# Shaping a minibinder against the flagellar repressor FlbT

The target is the flagellar biosynthesis repressor FlbT from an unclassified Devosia, possibly just one domain of it.

Target sequence: MSLKLTLKPGESVLIGDTRVEIVSRGSSTLLISGSVPVLRGEFAVDADTAQDTPSQLRLVLQKMYLDANVATHHDAYFQVVGDMLAEYPNSVPFITEINRCLMTGDVYRAIKIAKEYLADMNAPADKWMLSGPEPKLAPQRTNAA

Starting binder, 91 residues: DISELIEEFIEALEEGDRENLREAYERLYEALVKELEKIEKSEGMSEEEKSRRKFFFYFILYLIPTYLRTGGSEEIARLIVRFLRELIELL

Co-folded model of the target and the binder:
């Protein structure tokens, strides 16, 4: 299995527990072969700066993905989900979709949802979310029973 | 029967008495933990199916205390009922 990535200067990619950063002045193309999970740096969260609840959720999902093991992180995940729902009730539709992604093994999609819809919730959401187009990955299952 | 405990919990949730709800939750909690143990020990269930079932049980186990902690958010209550009913169908 091979993955081809083009990275700009300063961009990085996570490969398992290893971070690879481009330090050349121009863009570089990497060919990554193997079975270890690969996460582009734009979707990654730094554990040292993950202080708020949305960042903690992203960090747990990232660990699930990079470890290729959802079950090991269940307790941490559901504790932070409880905090998310308590602090941000408007996160319910997105948390619901993240749960469904994890149940089907699509952890990468769960990471994308958390980054695109939840990452800035402790900032005024209307301020940050209104400055760009509506995300295409909005999970709208409000009438599902 | 966990389905009966789920229905008792849903009824208690709709009635709004927090002590009655807490008692119904404690009974349901014990049943959910036992079902999780059965899932973990299952030899006929794929790892994907185990993960799917465990997420329903863990989500419920953490979501109900969150409802109580937030003073009874109606959005969280609807989510709880939705997932409890999905759990009945899964069992």
């Amino acid at each position: 299995m091979s993955l081809k990535l083009t990275l700009k200067p300063g961009e990085s990619v996570l490969i398992g527990d290893t971070r690879v950063e481009i330090v050349s002045r121009g863009s570089s193309t990497l060919l990554i072969s193997g079975s270890v999970p690969v996460l582009r740096g734009e979707f990654a969260v730094d554990a040292d700066t993950a202080q708020d609840t949305p960042s903690q959720l992203r960090l747990v999902l990232q660990k699930m993905y990079l470890d290729a093991n959802v079950a090991t992180h269940h307790d941490a995940y559901f504790q932070v989900v409880g905090d998310m729902l308590a602090e941000y009730p408007n996160s319910v539709p997105f948390i619901t979709e993240i749960n469904r992604c994890l149940m089907t093994g699509d952890v990468y999609r769960a990471i994308k949802i958390a980054k695109e819809y939840l990452a800035d919730m402790n900032a005024p959401a209307d301020k940050w979310m209104l400055s760009g187009p509506e995300p295409k990955l909005a999970p709208q299952r409000t009438n599902a029973a | 029967d966990i389905s009966e405990l789920i229905e008792e919990f849903i009824e208690a949730l709709e009635e709004g008495d927090r002590e009655n709800l807490r008692e119904a939750y404690e009974r349901l909690y014990e049943a959910l933990v036992k079902e999780l143990e059965k899932i973990e020990k299952s030899e006929g269930m794929s790892e994907e199916e185990k993960s799917r079932r465990k997420f329903f049980f863990y989500f419920i186990l953490y979501l109900i205390p969150t409802y109580l902690r937030t003073g009874g958010s109606e959005e969280i209550a609807r989510l709880i009922v939705r997932f409890l009913r999905e759990l009945i169908e899964l069992l």

The target site is mostly helical. It offers hydrophobic side chains, including Phe78, Val81, Leu85, Ile95 and Met103, among polar and charged ones such as His74, Asp75, Asp83, Asn99 and Arg100.

Every structure and binding effect described here is computed, not measured. Each step mutates the working design, the best binder so far. We begin with one that cannot be placed reliably on the target.

## Step 1: Arg69Ser

Arg69, in binder helix 3, has no assignable partner. What happens if it becomes a small, polar serine?

Result: Predicted binding is reduced. Neither version docks convincingly, so contacts offer no explanation, and arginine stays.

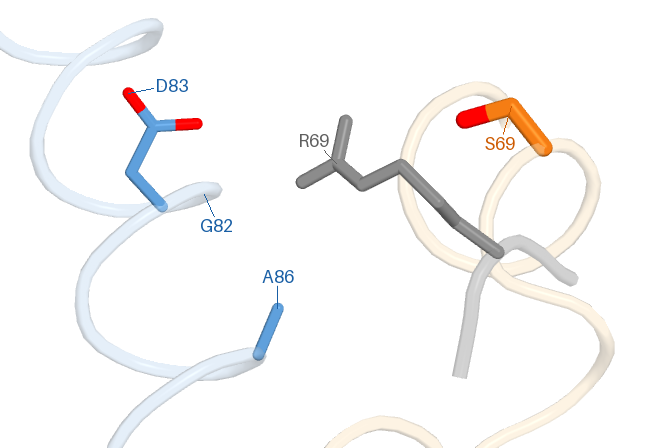
Arg69Ser near target Gly82, Asp83 and Ala86, with the old side chain gray, the new one orange and target residues blue. The close-ups each come from a single predicted structure, whose polar contacts are dashed; the text counts only contacts that most of the models share.

## Step 2: Arg52Gln/Phe55Gly

These helix 3 residues also lack defined contacts. What follows from removing a charge and a ring together?

Result: Predicted affinity is lower, and the pair is dropped. Placement remains uncertain. Glycine may destabilize the helix, but its effect cannot be separated from glutamine's.

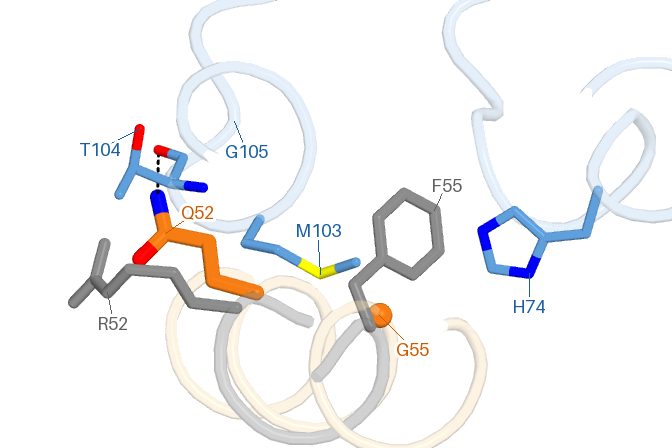
Arg52Gln/Phe55Gly with target His74, Met103 and Thr104, the old binder laid onto the new pose.

## Step 3: Arg69Leu

Suppose the binder's Arg69, still without a known partner, becomes leucine. Does a hydrophobic side chain suit this position?

Result: Predicted binding is reduced, with no dependable pose to show why. We keep the starting design.

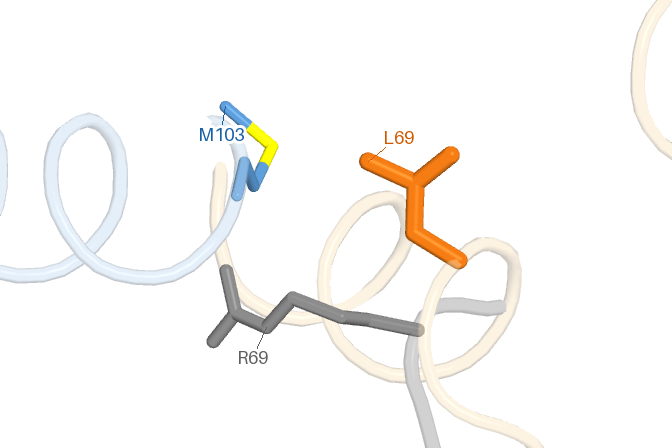
Arg69Leu with target Met103, the old binder laid onto the new pose.

## Step 4: Phe55Thr

How does the binder fare when Phe55 alone changes, to a small, branched threonine?

Result: Predicted affinity is lower, so phenylalanine remains. The docking is unresolved, though this step and step 2 both suggest that position 55 needs some hydrophobic bulk.

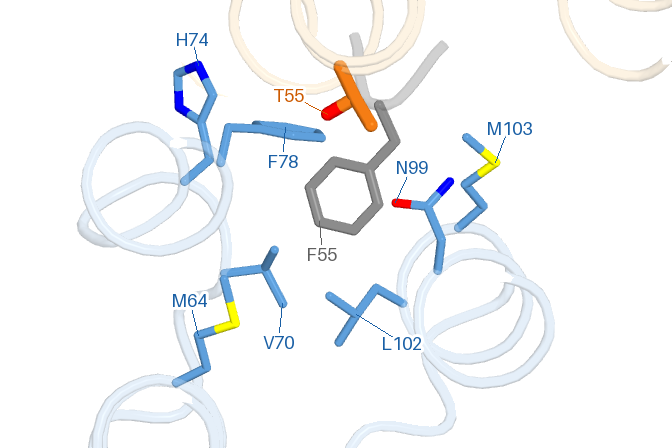
Phe55Thr among target His74, Phe78, Leu102 and Met103.

## Step 5: Arg82Tyr

Arg82 lies in binder helix 4, its contacts undetermined. What does exchanging its charge for an aromatic ring do?

Result: Predicted binding is essentially unchanged. The binder still finds no clear position, and the mutation is set aside.

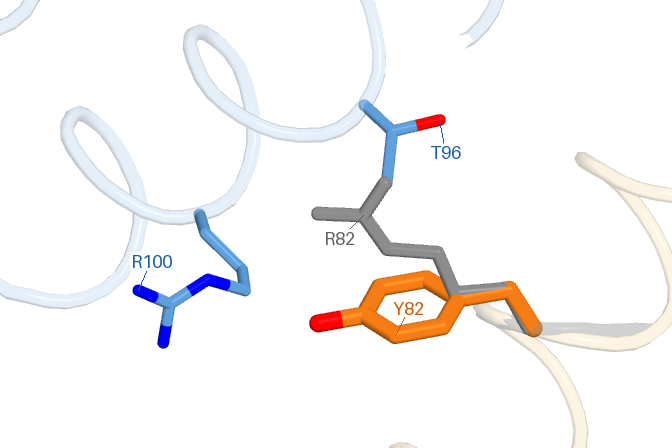
Arg82Tyr with target Thr96 and Arg100, the old binder laid onto the new pose.

## Step 6: Tyr58Arg

Now take the opposite exchange in helix 3, where Tyr58 has no established partner. Does a positive charge matter here?

Result: Predicted affinity is about the same, and placement is still unreliable. Tyrosine stays in the working design.

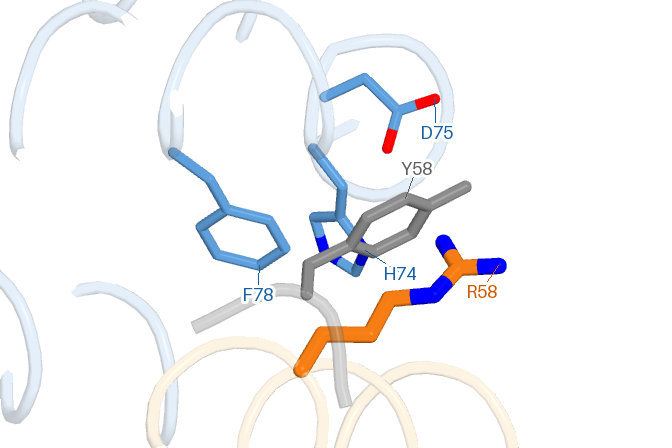
Tyr58Arg beside target His74, Asp75 and Phe78.

## Step 7: Glu75Val

The binder's Glu75, in helix 4, likewise has no defined contacts. What if it becomes a nonpolar valine?

Result: Predicted binding is reduced, and glutamate is retained. Valine's modest helix preference could contribute, but there is no trustworthy interface to inspect.

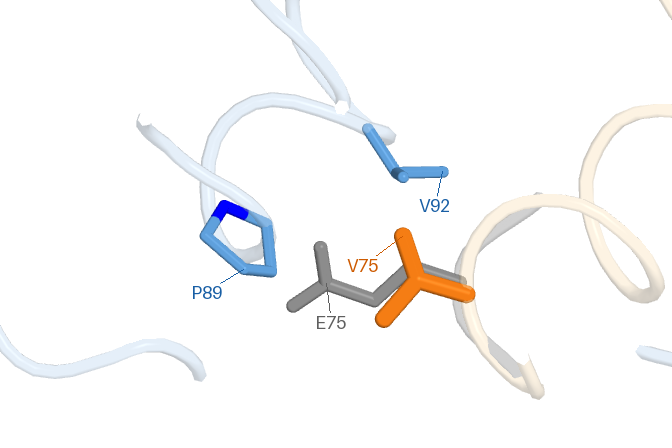
Glu75Val with target Pro89 and Val92, the old binder laid onto the new pose.

## Step 8: Glu49Asp/Tyr62Thr

Two helix 3 residues with unknown partners shrink: an acid loses one carbon, and a tyrosine becomes threonine. What would you expect?

Result: Predicted affinity is far higher, and this becomes the working design. The binder now has a well-defined pose, with Thr62 against target Phe78 and Asp49 making no consistent contact. Perhaps the bulky tyrosine obstructs a close approach, although neither mutation is tested alone.

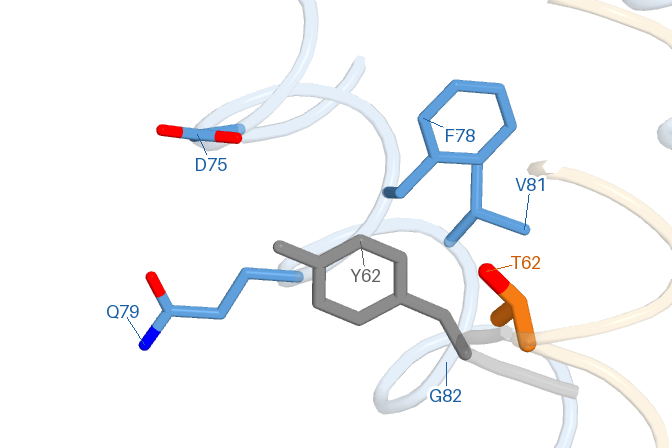
Tyr62Thr near target Phe78, Val81 and Gly82.

## Step 9: Phe59Asp/Leu79Tyr

Phe59 in helix 3 rests against target Phe78, Ile95 and Asn99, while Leu79 in helix 4 grazes target Val92 and Thr96. How do an acid and a larger aromatic fare in their places?

Result: Predicted binding is sharply reduced, and both are discarded. The defined pose disappears. Putting a charge into a hydrophobic patch is a likely cause, though tyrosine may also crowd the interface.

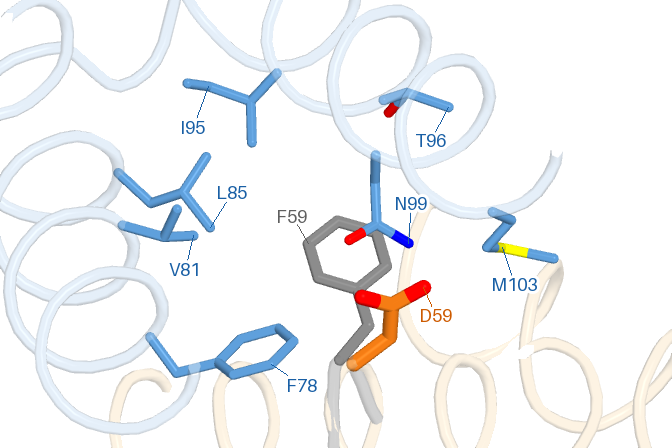
Phe59Asp with target Phe78, Ile95 and Asn99, the variant laid onto the earlier pose.

## Step 10: Phe55Leu/Phe83Glu

Binder Phe55 contacts target Val70, His74, Tyr77, Phe78, Leu102 and Met103, whereas Phe83 in helix 4 only brushes target Thr96. What comes of replacing both rings?

Result: Predicted binding is improved, and both mutations are carried forward. Leu55 keeps those neighbors except Val70, and its backbone hydrogen-bonds to target Asn99. Glu83 forms a salt bridge with target Arg100.

The pose shifts, bringing binder Arg22 to target Pro133 and binder Tyr25 and Tyr29 to target Lys136. Binder Tyr58 leaves target His74, and binder Arg69 leaves target Gly82 and Asp83. The gain could reflect leucine's fit, the new charge pair or both.

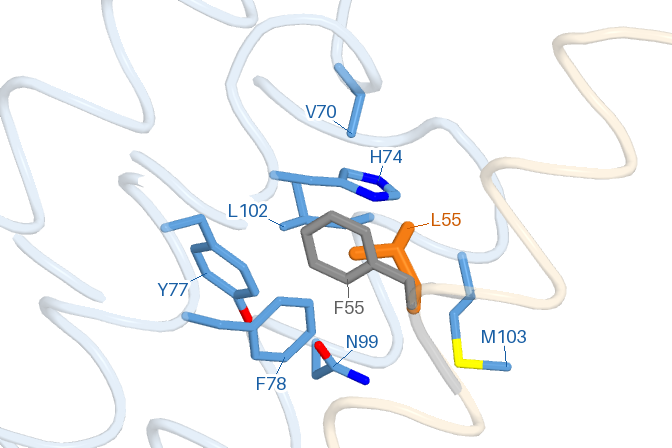
Phe55Leu with target His74, Phe78, Asn99 and Met103, the old binder laid onto the new pose.

## Step 11: Arg69Asn

Binder Arg69 now makes a salt bridge with target Glu134 and leans on Pro135. What does a shorter, neutral asparagine do?

Result: Predicted affinity hardly moves, and arginine stays. Asn69 just reaches target Pro133, and binder Tyr25 loses its hydrogen bond to the target's Lys136 backbone. These contacts near the target's end apparently contribute little.

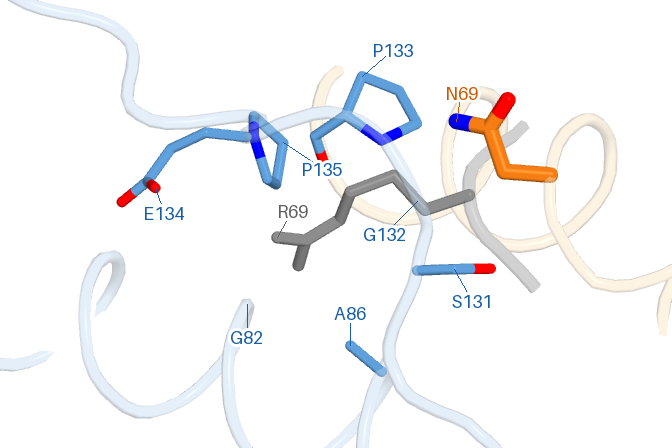
Arg69Asn near target Pro133, Glu134 and Pro135.

## Step 12: Glu86Leu

Glu86 in binder helix 4 forms a salt bridge with target Arg100. What is the effect of putting leucine there?

Result: Predicted affinity is higher, and Leu86 joins the working design. It only skims target Arg100, while binder Arg52, Lys54 and Arg69 lose interactions with target Met103, His74 and Glu134, respectively. The contacts do not explain the gain. Possibly binder Glu83 makes a second acid redundant, and leucine favors the helix.

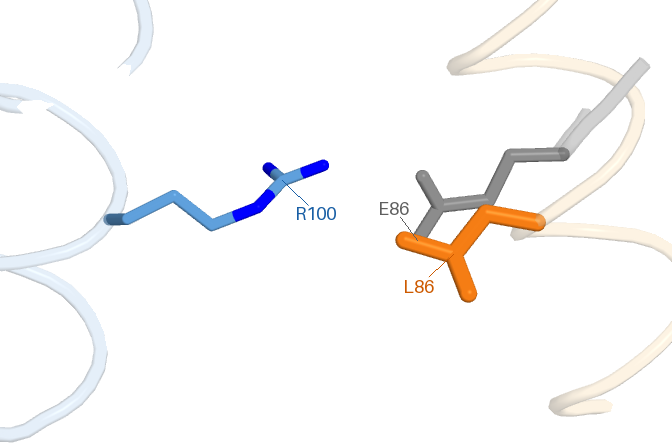
Glu86Leu beside target Arg100.

## Step 13: Leu55Asn/Tyr58Thr

Binder Leu55 and Tyr58 both lie against target His74 and Phe78, and the leucine also meets Leu102 and Met103. Can small polar residues serve here?

Result: Predicted affinity is far lower, so the pair is rejected. In a shifted pose, Asn55 hydrogen-bonds to target His74 and Asn99 but loses Leu102, while Thr58 keeps tyrosine's partners. Binder Ser51 also loses its hydrogen bond to target His74. The new bonds probably fail to repay the loss of hydrophobic surface, though either mutation could be responsible.

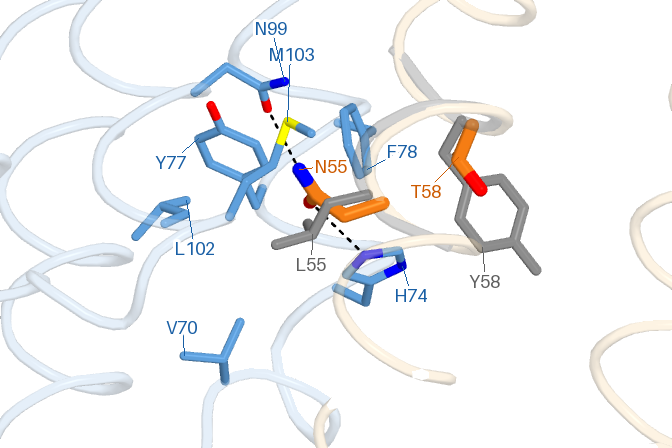
Leu55Asn/Tyr58Thr among target His74, Phe78, Asn99 and Leu102.

## Step 14: Tyr58Arg

Binder Tyr58 sits against target His74 and Phe78. How does the mutation from step 6 behave in the present working design?

Result: This time predicted binding is improved, and Arg58 is kept. It preserves both contacts and adds a salt bridge to target Asp75. As the pose adjusts, the backbone of binder Leu55 again hydrogen-bonds to target Asn99.

Arginine plausibly suits this spot because its long stem packs while its charged tip meets an acid. That advantage may require an already docked binder, which would explain step 6.

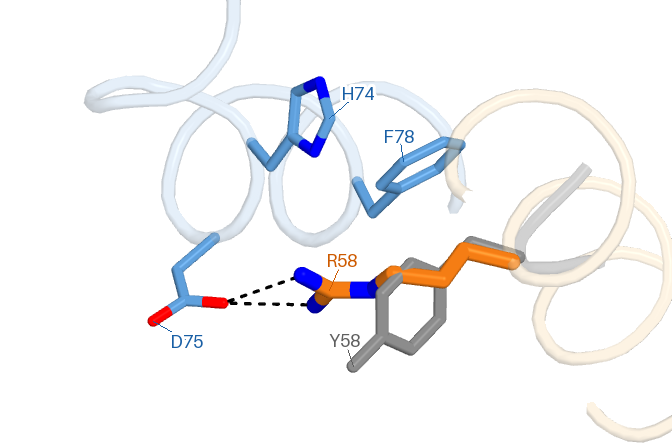
Tyr58Arg with target His74, Asp75 and Phe78.

## Step 15: Ser51Ile/Arg58Tyr

Ser51 in helix 3 hydrogen-bonds to target His74, and binder Arg58 pairs with target Asp75. What if both become more hydrophobic?

Result: Predicted binding is reduced, and the working design stands. Both polar interactions vanish as the binder moves. Ile51 meets target Ala71, and binder Leu55 trades target His74 for Val70. Undoing step 14 may account for the decline, leaving isoleucine's own effect unknown.

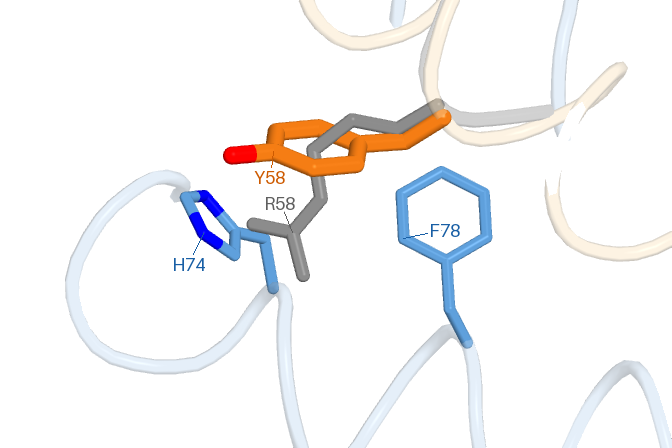
Arg58Tyr with target His74 and Phe78, the old binder laid onto the new pose.

## Step 16: Glu75Met

The binder's Glu75 makes glancing contact with target Pro89, Asn90 and Val92. How does a flexible, nonpolar methionine compare?

Result: Predicted affinity is similar, and the mutation is not adopted. Met75 settles against target Val92 and Pro93. With the accompanying shift, binder Thr62 reaches target Val81 and binder Arg69 hydrogen-bonds to the target's Gly82 backbone. Added contacts need not bring a net gain.

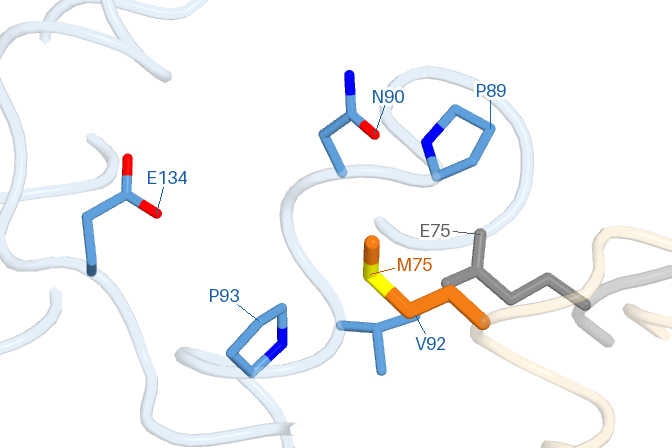
Glu75Met near target Pro89, Asn90, Val92 and Pro93.

## Step 17: Arg58Lys

Binder Arg58 lies along target His74 and Phe78 and bridges to Asp75. Is one positive side chain equivalent to another?

Result: Predicted binding is about unchanged, and arginine remains. In an altered pose, Lys58 contacts both target rings and hydrogen-bonds to His74, but lacks the salt bridge. A long, positive side chain may therefore matter more than that particular bridge.

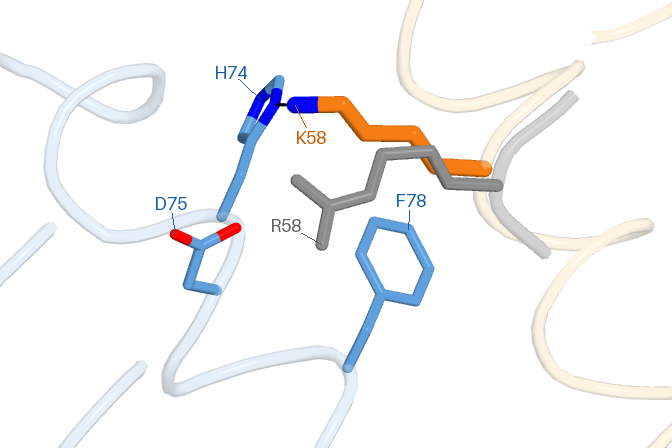
Arg58Lys beside target His74, Asp75 and Phe78.

## Step 18: Phe59Tyr/Glu75Met

Binder Phe59 nestles among target Phe78, Val81, Ile95, Thr96 and Asn99, while binder Glu75 grazes the patch around target Val92. What does a hydroxyl on the ring do alongside methionine?

Result: There is little change in predicted affinity, so neither is kept. Tyr59 retains the ring's contacts and adds hydrogen bonds to target Thr96, and Met75 meets target Pro93. The binder shifts, gaining packing on target Val92 but losing contacts that include its Arg69 salt bridge to target Asp83. Gains and losses may cancel.

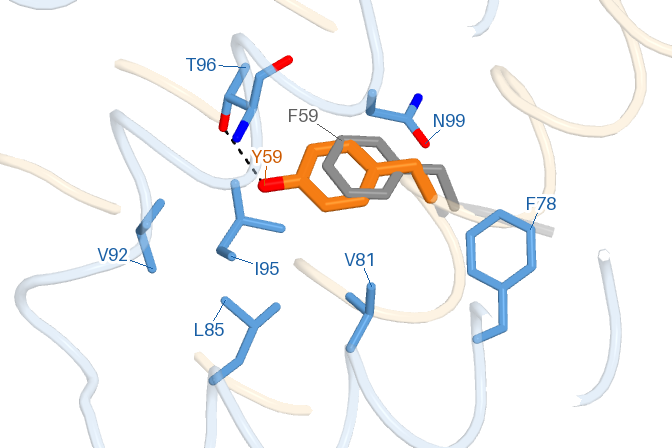
Phe59Tyr among target Phe78, Val81, Ile95 and Thr96.

## Step 19: Ser51Thr

Binder Ser51 hydrogen-bonds to target His74. What difference does an extra methyl group make?

Result: Predicted binding is roughly unchanged, and serine stays. The pose moves and Thr51 rests on target Val70 instead, suggesting that the hydrogen bond is replaceable.

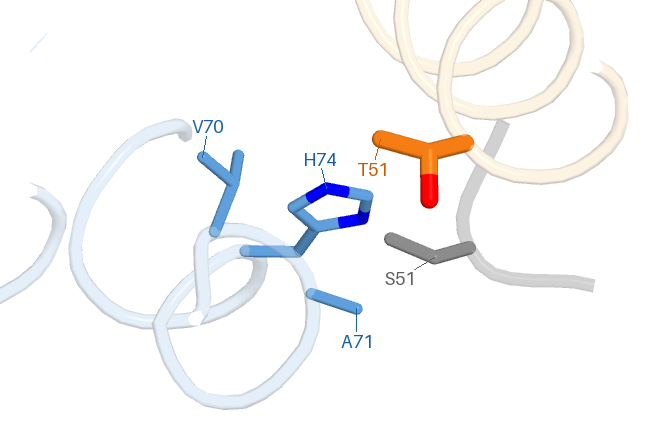
Ser51Thr near target Val70, Ala71 and His74.

## The resulting design

The best design overall comes from step 14 and carries Glu49Asp/Phe55Leu/Tyr58Arg/Tyr62Thr/Phe83Glu/Glu86Leu. Its predicted affinity is far higher than the starting binder's, and its interface is modelled with confidence.

Final sequence: DISELIEEFIEALEEGDRENLREAYERLYEALVKELEKIEKSEGMSEEDKSRRKLFFRFILTLIPTYLRTGGSEEIARLIVRELRLLIELL

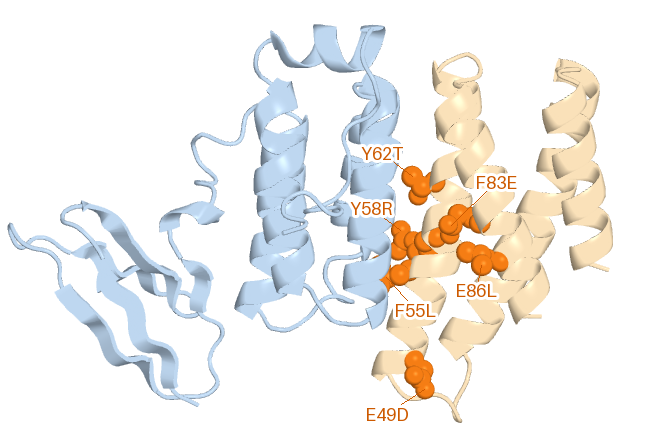
The whole final complex, with the target pale blue, the binder pale orange and side chains that differ from the start as orange spheres.

## What does this target want from a binder?

The predictions favor a hydrophobic center on binder helix 3: leucine at 55 against target Tyr77, Phe78, Leu102 and Met103, and an aromatic ring at 59 against target Phe78, Val81 and Ile95. Binder Thr66, Ile76 and Leu79 extend the packing toward target Leu85 and Val92. A small residue at binder position 62 also appears useful, though it is tested only alongside Glu49Asp.

Around that center, they favor a long, positive side chain at 58 near target Asp75, and leucine over glutamate at 86. An acid at 83 complements target Arg100, but shares its credit with Leu55.

They argue against small or polar residues at binder position 55 and an acid at 59, although much of that evidence comes from paired mutations. Extra contacts at the rim bring little predicted benefit, so the priority is to cover the hydrophobic center and complement the charges beside it.